The target was a response regulator from Legionella.

Target sequence: MRVLIVEDNAFNAFCLTRLFEAVCRVVQVTVVTESLNALHKLEQFQPDLVVIDGDLGAGDSRYCNGPLLADLIWRKYPNKAIVAWTDNQLMRRAFEEVFHVHHKPFRDCTMWSKIMPQHQLYQALVDLSKVFNLGYYWQANSSFHLDRLYA

Starting minibinder sequence: MSRLTQIFIEANQLSFDSDPTDKQLEDLEDELKEILRSDELSDSDYDDVVFFLKSKSGNSVLSRFRRVISKYASDLLRRRRRRRRRR

Structure prediction before any mutation:
């Protein structure tokens, strides 16, 4: 599974990358800090999942808004799996409007908190695989039994 | 996932918490000190420490953890060099 994280805070992106690597058996994570670089990387990297922070910082000269980036991506790639990654209620409302316009579900598996433990990420990916037809490449952690993963 | 990576993830999550307790912060700092004193750090762990120190700090929680690591910086560099020479 290929994941693109759009986040201007490098340490936030690092922590989420490590969580993906802990949950997923086979994953490749790429991080970009600006919306223009995200659009460029979409064509080059062809991610299966795009994770977008709500506020991409005042330094993003073209697209400083995660919801706007999601809108632009779906105009070009209508079937791309996108999740919103923010705790800011104004940004969540803006993301919800974009998801609604594009007929995308806006629920727990597509709207992530910055406070996200490993088991919540695992469950979100299971649910996303049903919504966006994602691959099923994840590892059981030491607390999971294999029969729970393959039941 | 390494103990160091778990500590970094927990520190980052506490940085988003509106009201972390002193006990939560102190317990996590104590875990960080324990792992930094140990011989359990991999080459990847050392790279992650360098990355964390270089990352921009806008948050008081993360600044606390950077200050803890900075006290060990000389010792960590010495231990990393020794580890690589064992080949």
């Amino acid at each position: 599974m290929r994941v693109l994280i759009v986040e201007d805070n490098a340490f936030n992106a690092f922590c989420l990358t490590r969580l993906f690597e802990a949950v997923c058996r086979v994953v490749q994570v790429t991080v970009v800090t600006e919306s223009l670089n995200a659009l460029h990387k979409l064509e080059q990297f062809q991610p299966d999942l795009v994770v977008i922070d709500g506020d991409l910082g005042a330094g993003d000269s073209r697209y400083c808004n995660g919801p706007l980036l999601a809108d632009l991506i779906w105009r070009k790639y209508p079937n791309k799996a996108i999740v919103a990654w923010t705790d800011n209620q104004l940004m969540r409302r803006a993301f919800e409007e974009v998801f609604h316009v594009h007929h995308k579900p806006f629920r727990d598996c597509t709207m992530w908190s910055k406070i996200m433990p490993q088991h919540q990420l695992y469950q979100a990916l299971v649910d996303l695989s049903k919504v966006f037809n994602l691959g099923y490449y994840w590892q059981a952690n030491s607390s999971f039994h294999l029969d729970r993963l393959y039941a | 996932m390494s103990r160091l990576t778990q500590i970094f993830i927990e520190a980052n999550q506490l940085s988003f918490d509106s009201d972390p307790t002193d006990k939560q912060l102190e317990d996590l700092e104590d875990e960080l000190k324990e792992i930094l004193r140990s011989d359990e750090l991999s080459d990847s762990d050392y790279d992650d420490v360098v990355f964390f120190l270089k990352s921009k700090s806008g948050n008081s929680v993360l600044s606390r953890f950077r200050r803890v690591i900075s006290k060990y910086a000389s010792d960590l560099l010495r231990r990393r060099r020794r580890r690589r020479r064992r080949r």

All structures and binding changes described here came from computation, not measurement.

## Step 1: Positions 9, 51 and 52

I to R at position 9, F to S at position 51 and F to K at position 52 together lost heavily in predicted binding. In the binder, I9 had rested against target C15 and L19, F51 against target A10, F11 and F14, and F52 against target F11. The variant could not be placed reliably, probably because polar side chains suited this greasy surface poorly.

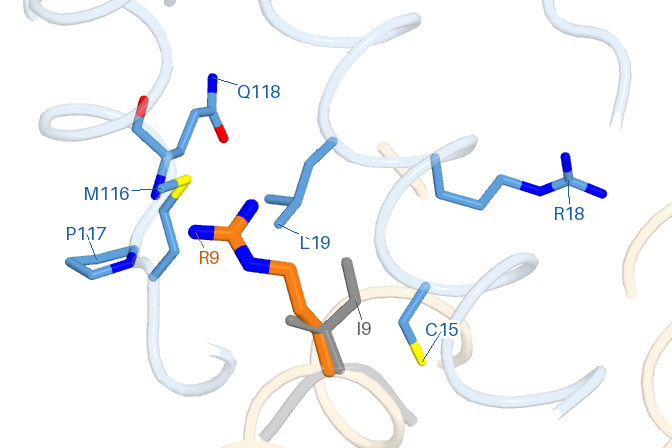
I to R at position 9, overlaid on the parent's pose near target C15 and L19, with the old side chain gray, the new one orange and target residues blue. These views use one predicted model apiece and draw its polar contacts as dashes; the text counts only contacts that most of the models share.

## Step 2: Position 8

Under F to P at position 8, the modelled interface became far weaker. Binder F8 had lain against target F11 and F14, and no dependable arrangement emerged with proline. Lacking a backbone amide hydrogen, proline may have disrupted the first helix as well as removing the aromatic contact.

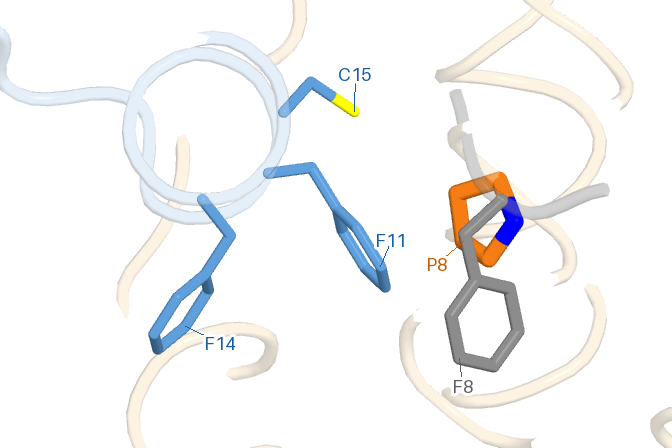
F to P at position 8, beside target F11, F14 and C15.

## Step 3: Positions 8, 16 and 55

F to S at position 8, F to E at position 16 and S to T at position 55 were evaluated together, and the prediction was strongly unfavorable. Binder S8 only grazed target F11, F14 and C15. Binder E16 hydrogen-bonded to target N12 and still met I115, but lost the contact with K114, while binder position 55 remained peripheral. Reduced hydrophobic coverage was a plausible cause.

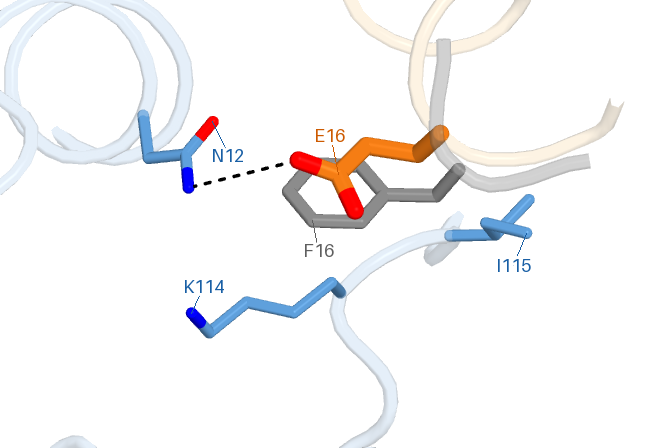
F to E at position 16, beside target N12, K114 and I115.

## Step 4: Positions 7 and 44

With I to V at position 7 and S to R at position 44, predicted affinity increased. Position 7 made no lasting target contact before or after. On the binder's third helix, R44 formed a salt bridge with target E21, which serine had not reached. This probably outweighed repulsion from nearby target R18, though neither substitution was tested alone. Both entered the parent sequence, the best design so far.

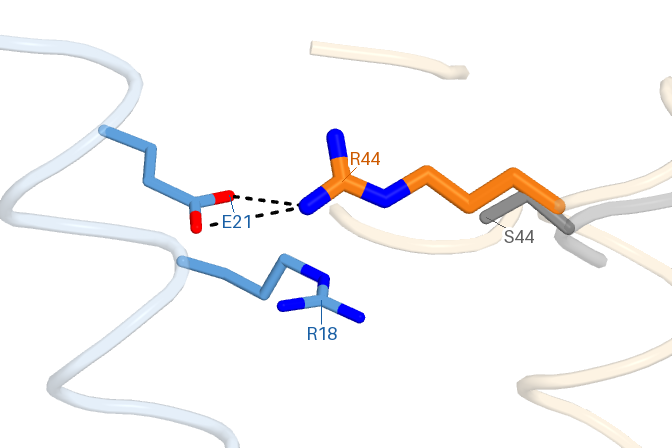
S to R at position 44, beside target R18 and E21.

## Step 5: Positions 8 and 50

Swapping F to L at position 8 and V to E at position 50 left predicted binding about equal. Binder L8 merely brushed target F11 and C15, replacing the ring's fuller contact with F11 and F14. Neither residue at position 50 consistently met the target. The parent sequence was retained.

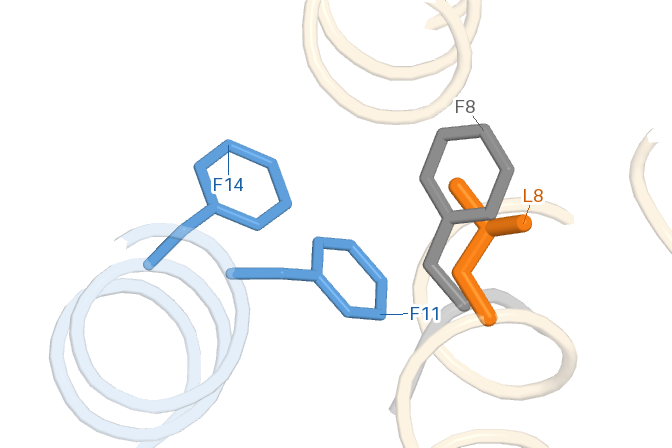
F to L at position 8, beside target F11 and F14.

## Step 6: Position 8

On its own, F to L at position 8 was roughly neutral for predicted binding. Leucine again touched the target lightly, while binder S55 settled against target F11. An aromatic ring thus appeared dispensable here, but the substitution was not adopted at this step.

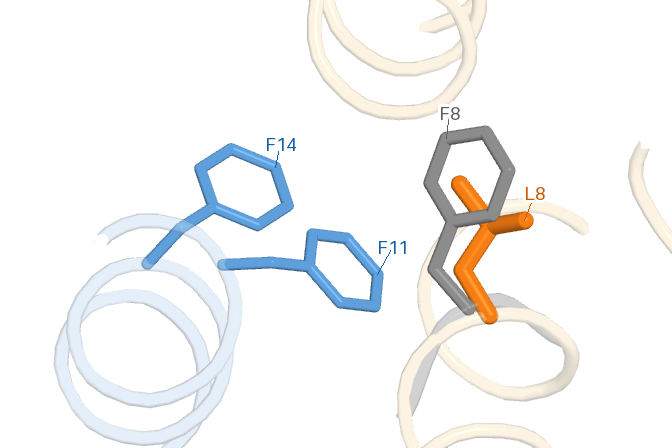
F to L at position 8, near target F11 and F14.

## Step 7: Positions 9, 14 and 24

Under I to K at position 9, L to V at position 14 and Q to E at position 24, the computed interface became much weaker. Binder I9 had covered target C15 and L19, and binder L14 and Q24 had met target L149. No trustworthy pose remained. As in step 1, a charge at position 9 was a likely contributor, although it was never isolated.

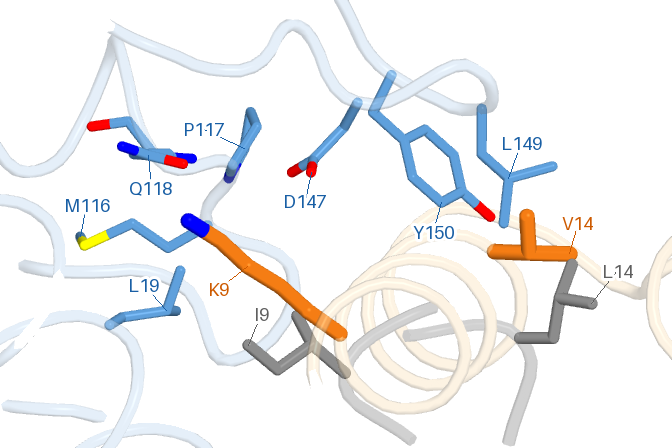
I to K at position 9 and L to V at position 14, overlaid on the parent's pose near target L19 and L149.

## Step 8: Positions 8 and 9

For F to H at position 8 with I to L at position 9, the computed verdict was strongly unfavorable. Binder L9 preserved contact with target C15 and L19, but binder H8 held target F11 without F14. The hydrogen bond between binder N12 and target N12 also disappeared. Histidine's polarity or leucine's different branching may have unsettled the helix's fit.

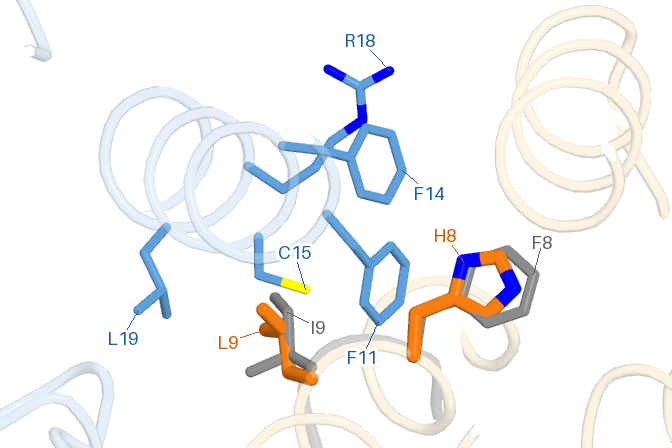
F to H at position 8 and I to L at position 9, beside target F11, F14, C15 and L19.

## Step 9: Positions 13 and 14

With Q to L at position 13 and L to W at position 14, predicted affinity fell sharply. Binder L13 still lay against target I115 and Y150 but could not replace glutamine's hydrogen bond to target D147. Binder W14 still met target L149. The missing bond, leucine's shape or tryptophan's bulk could each have contributed.

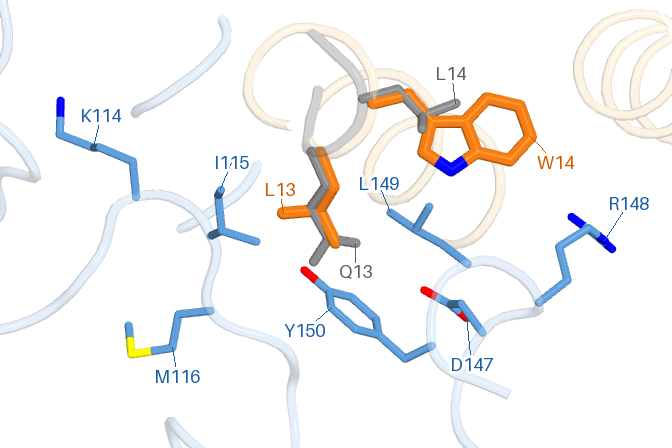
Q to L at position 13 and L to W at position 14, beside target I115, D147, L149 and Y150.

## Step 10: Positions 8, 24 and 31

Swapping F to W at position 8, Q to M at position 24 and E to D at position 31 left expected binding about the same. Binder W8 covered target F11 and F14, binder M24 met target Y150 instead of L149, and binder D31 formed a salt bridge with target R148. Binder Q6 and D17 also gained contacts, perhaps offset by binder N12 losing its hydrogen bond. The parent sequence stood.

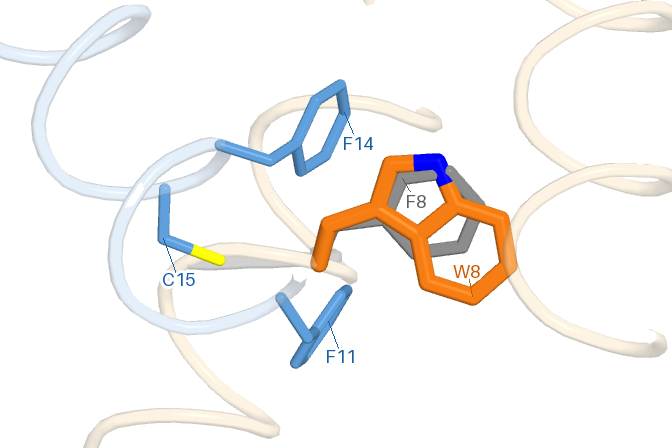
F to W at position 8, beside target F11, F14 and C15.

## Step 11: Position 31

Taken alone, E to D at position 31 lost ground in predicted binding. On the binder's second helix, glutamate had just reached target R148, whereas the shorter aspartate made no persistent contact. The salt bridge in step 10 apparently depended on the accompanying substitutions.

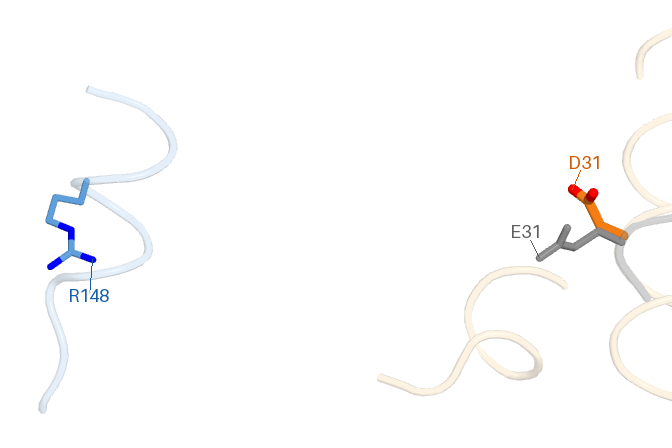
E to D at position 31, with target R148.

## Step 12: Positions 8 and 52

Under F to W at position 8 and F to L at position 52, the modelled interface became weaker. Both new side chains lay against target F11 and F14, but binder F51 lost target F11, and binder N12 lost its hydrogen bond to target N12. That bond vanished in both W8 variants, suggesting that the larger ring displaced its neighbors.

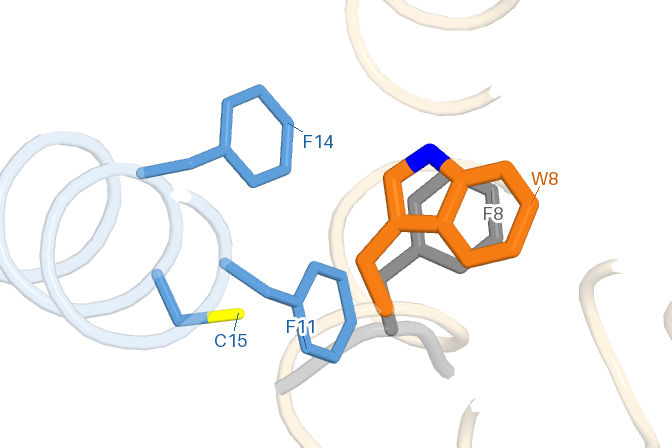
F to W at position 8, near target F11, F14 and C15.

## Step 13: Positions 8, 9 and 16

F to L at position 8, I to V at position 9 and F to H at position 16 were evaluated together, and the prediction was favorable. Binder V9 retained target C15 and L19. Binder H16 stayed against target K114 and I115 while its polar ring added a hydrogen bond to target N12. Since the lightly touching L8 had been neutral alone, the gain probably involved V9, H16 or the combination. All three joined the parent sequence.

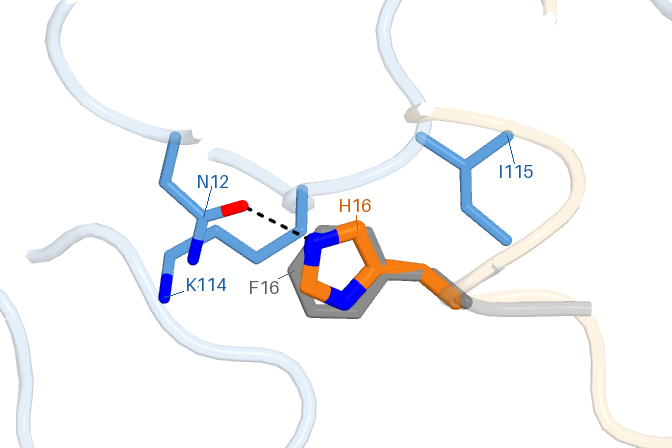
F to H at position 16, beside target N12, K114 and I115.

## Step 14: Positions 17, 51 and 62

With D to E at position 17, F to W at position 51 and L to W at position 62, predicted affinity decreased. Contacts at positions 17 and 62 changed little, but binder W51 lost target F11. Elsewhere, binder L8 gained target F14 while binder M1 lost target L19. The bulkier rings may have shifted how the binder sat.

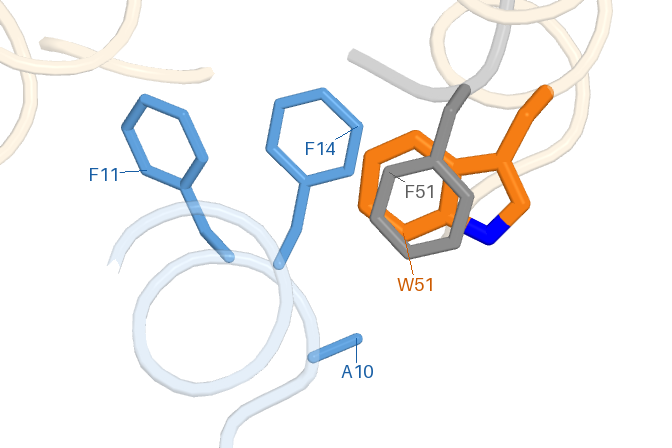
F to W at position 51, beside target A10, F11 and F14.

## Step 15: Position 14

Swapping L to Y at position 14 left an about equally good predicted binder. Although L14 had met target L149 in the previous parent sequence, neither side chain engaged the target steadily here, which may explain the indifference. Leucine stayed.

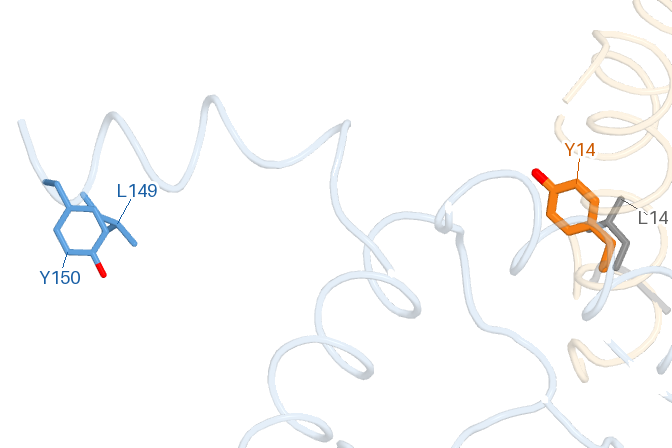
L to Y at position 14, with target L149 and Y150.

## Step 16: Position 13

Q to M at position 13 was a winner for predicted binding. Glutamine had touched target I115 and hydrogen-bonded to the backbone of target M116. Methionine gave up that bond but nestled against target I115, M116, P117 and Y150. Its flexible, unbranched chain probably followed these loops more closely than leucine had in step 9. It entered the parent sequence.

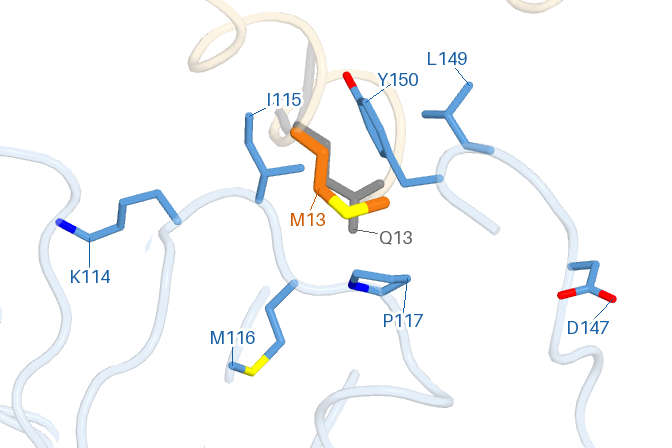
Q to M at position 13, beside target I115, M116, P117 and Y150.

## The resulting design

The best design overall carried V7, L8, V9, M13, H16 and R44, and was predicted to bind far better than the start.

Final sequence: MSRLTQVLVEANMLSHDSDPTDKQLEDLEDELKEILRSDELSDRDYDDVVFFLKSKSGNSVLSRFRRVISKYASDLLRRRRRRRRRR

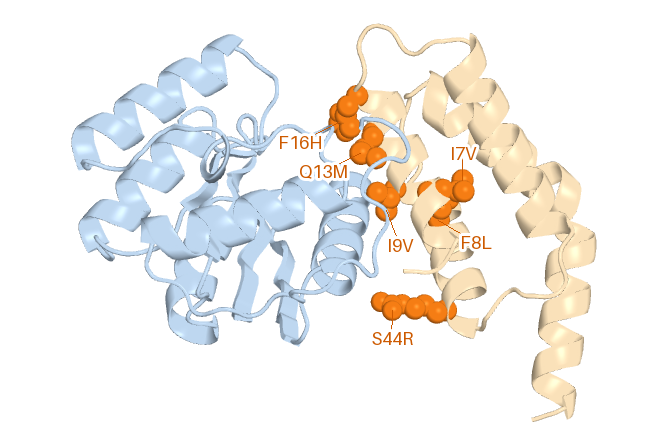
The final complex, with the target pale blue, the binder pale orange and side chains that differ from the start as orange spheres.

The predictions favored hydrophobic coverage of target F11, F14, C15 and L19, supplied by binder F51, F52 and L62, with valine or isoleucine at position 9 and leucine or phenylalanine at position 8. Beside the target loop around I115, they favored methionine at position 13 and a ring at position 16. Polar contacts completed the modelled interface: binder N12 and H16 hydrogen-bonded to target N12, binder E10 and E31 paired with target R148, binder R44 with target E21, and binder D48 with target R18.

The predictions disfavored proline at position 8 and shortening E31 alone. On the less direct evidence of combined substitutions, they also argued against polar residues at position 8, positive charge at position 9, leucine at position 13 paired with tryptophan at position 14, and replacing the binder's F51 or F52.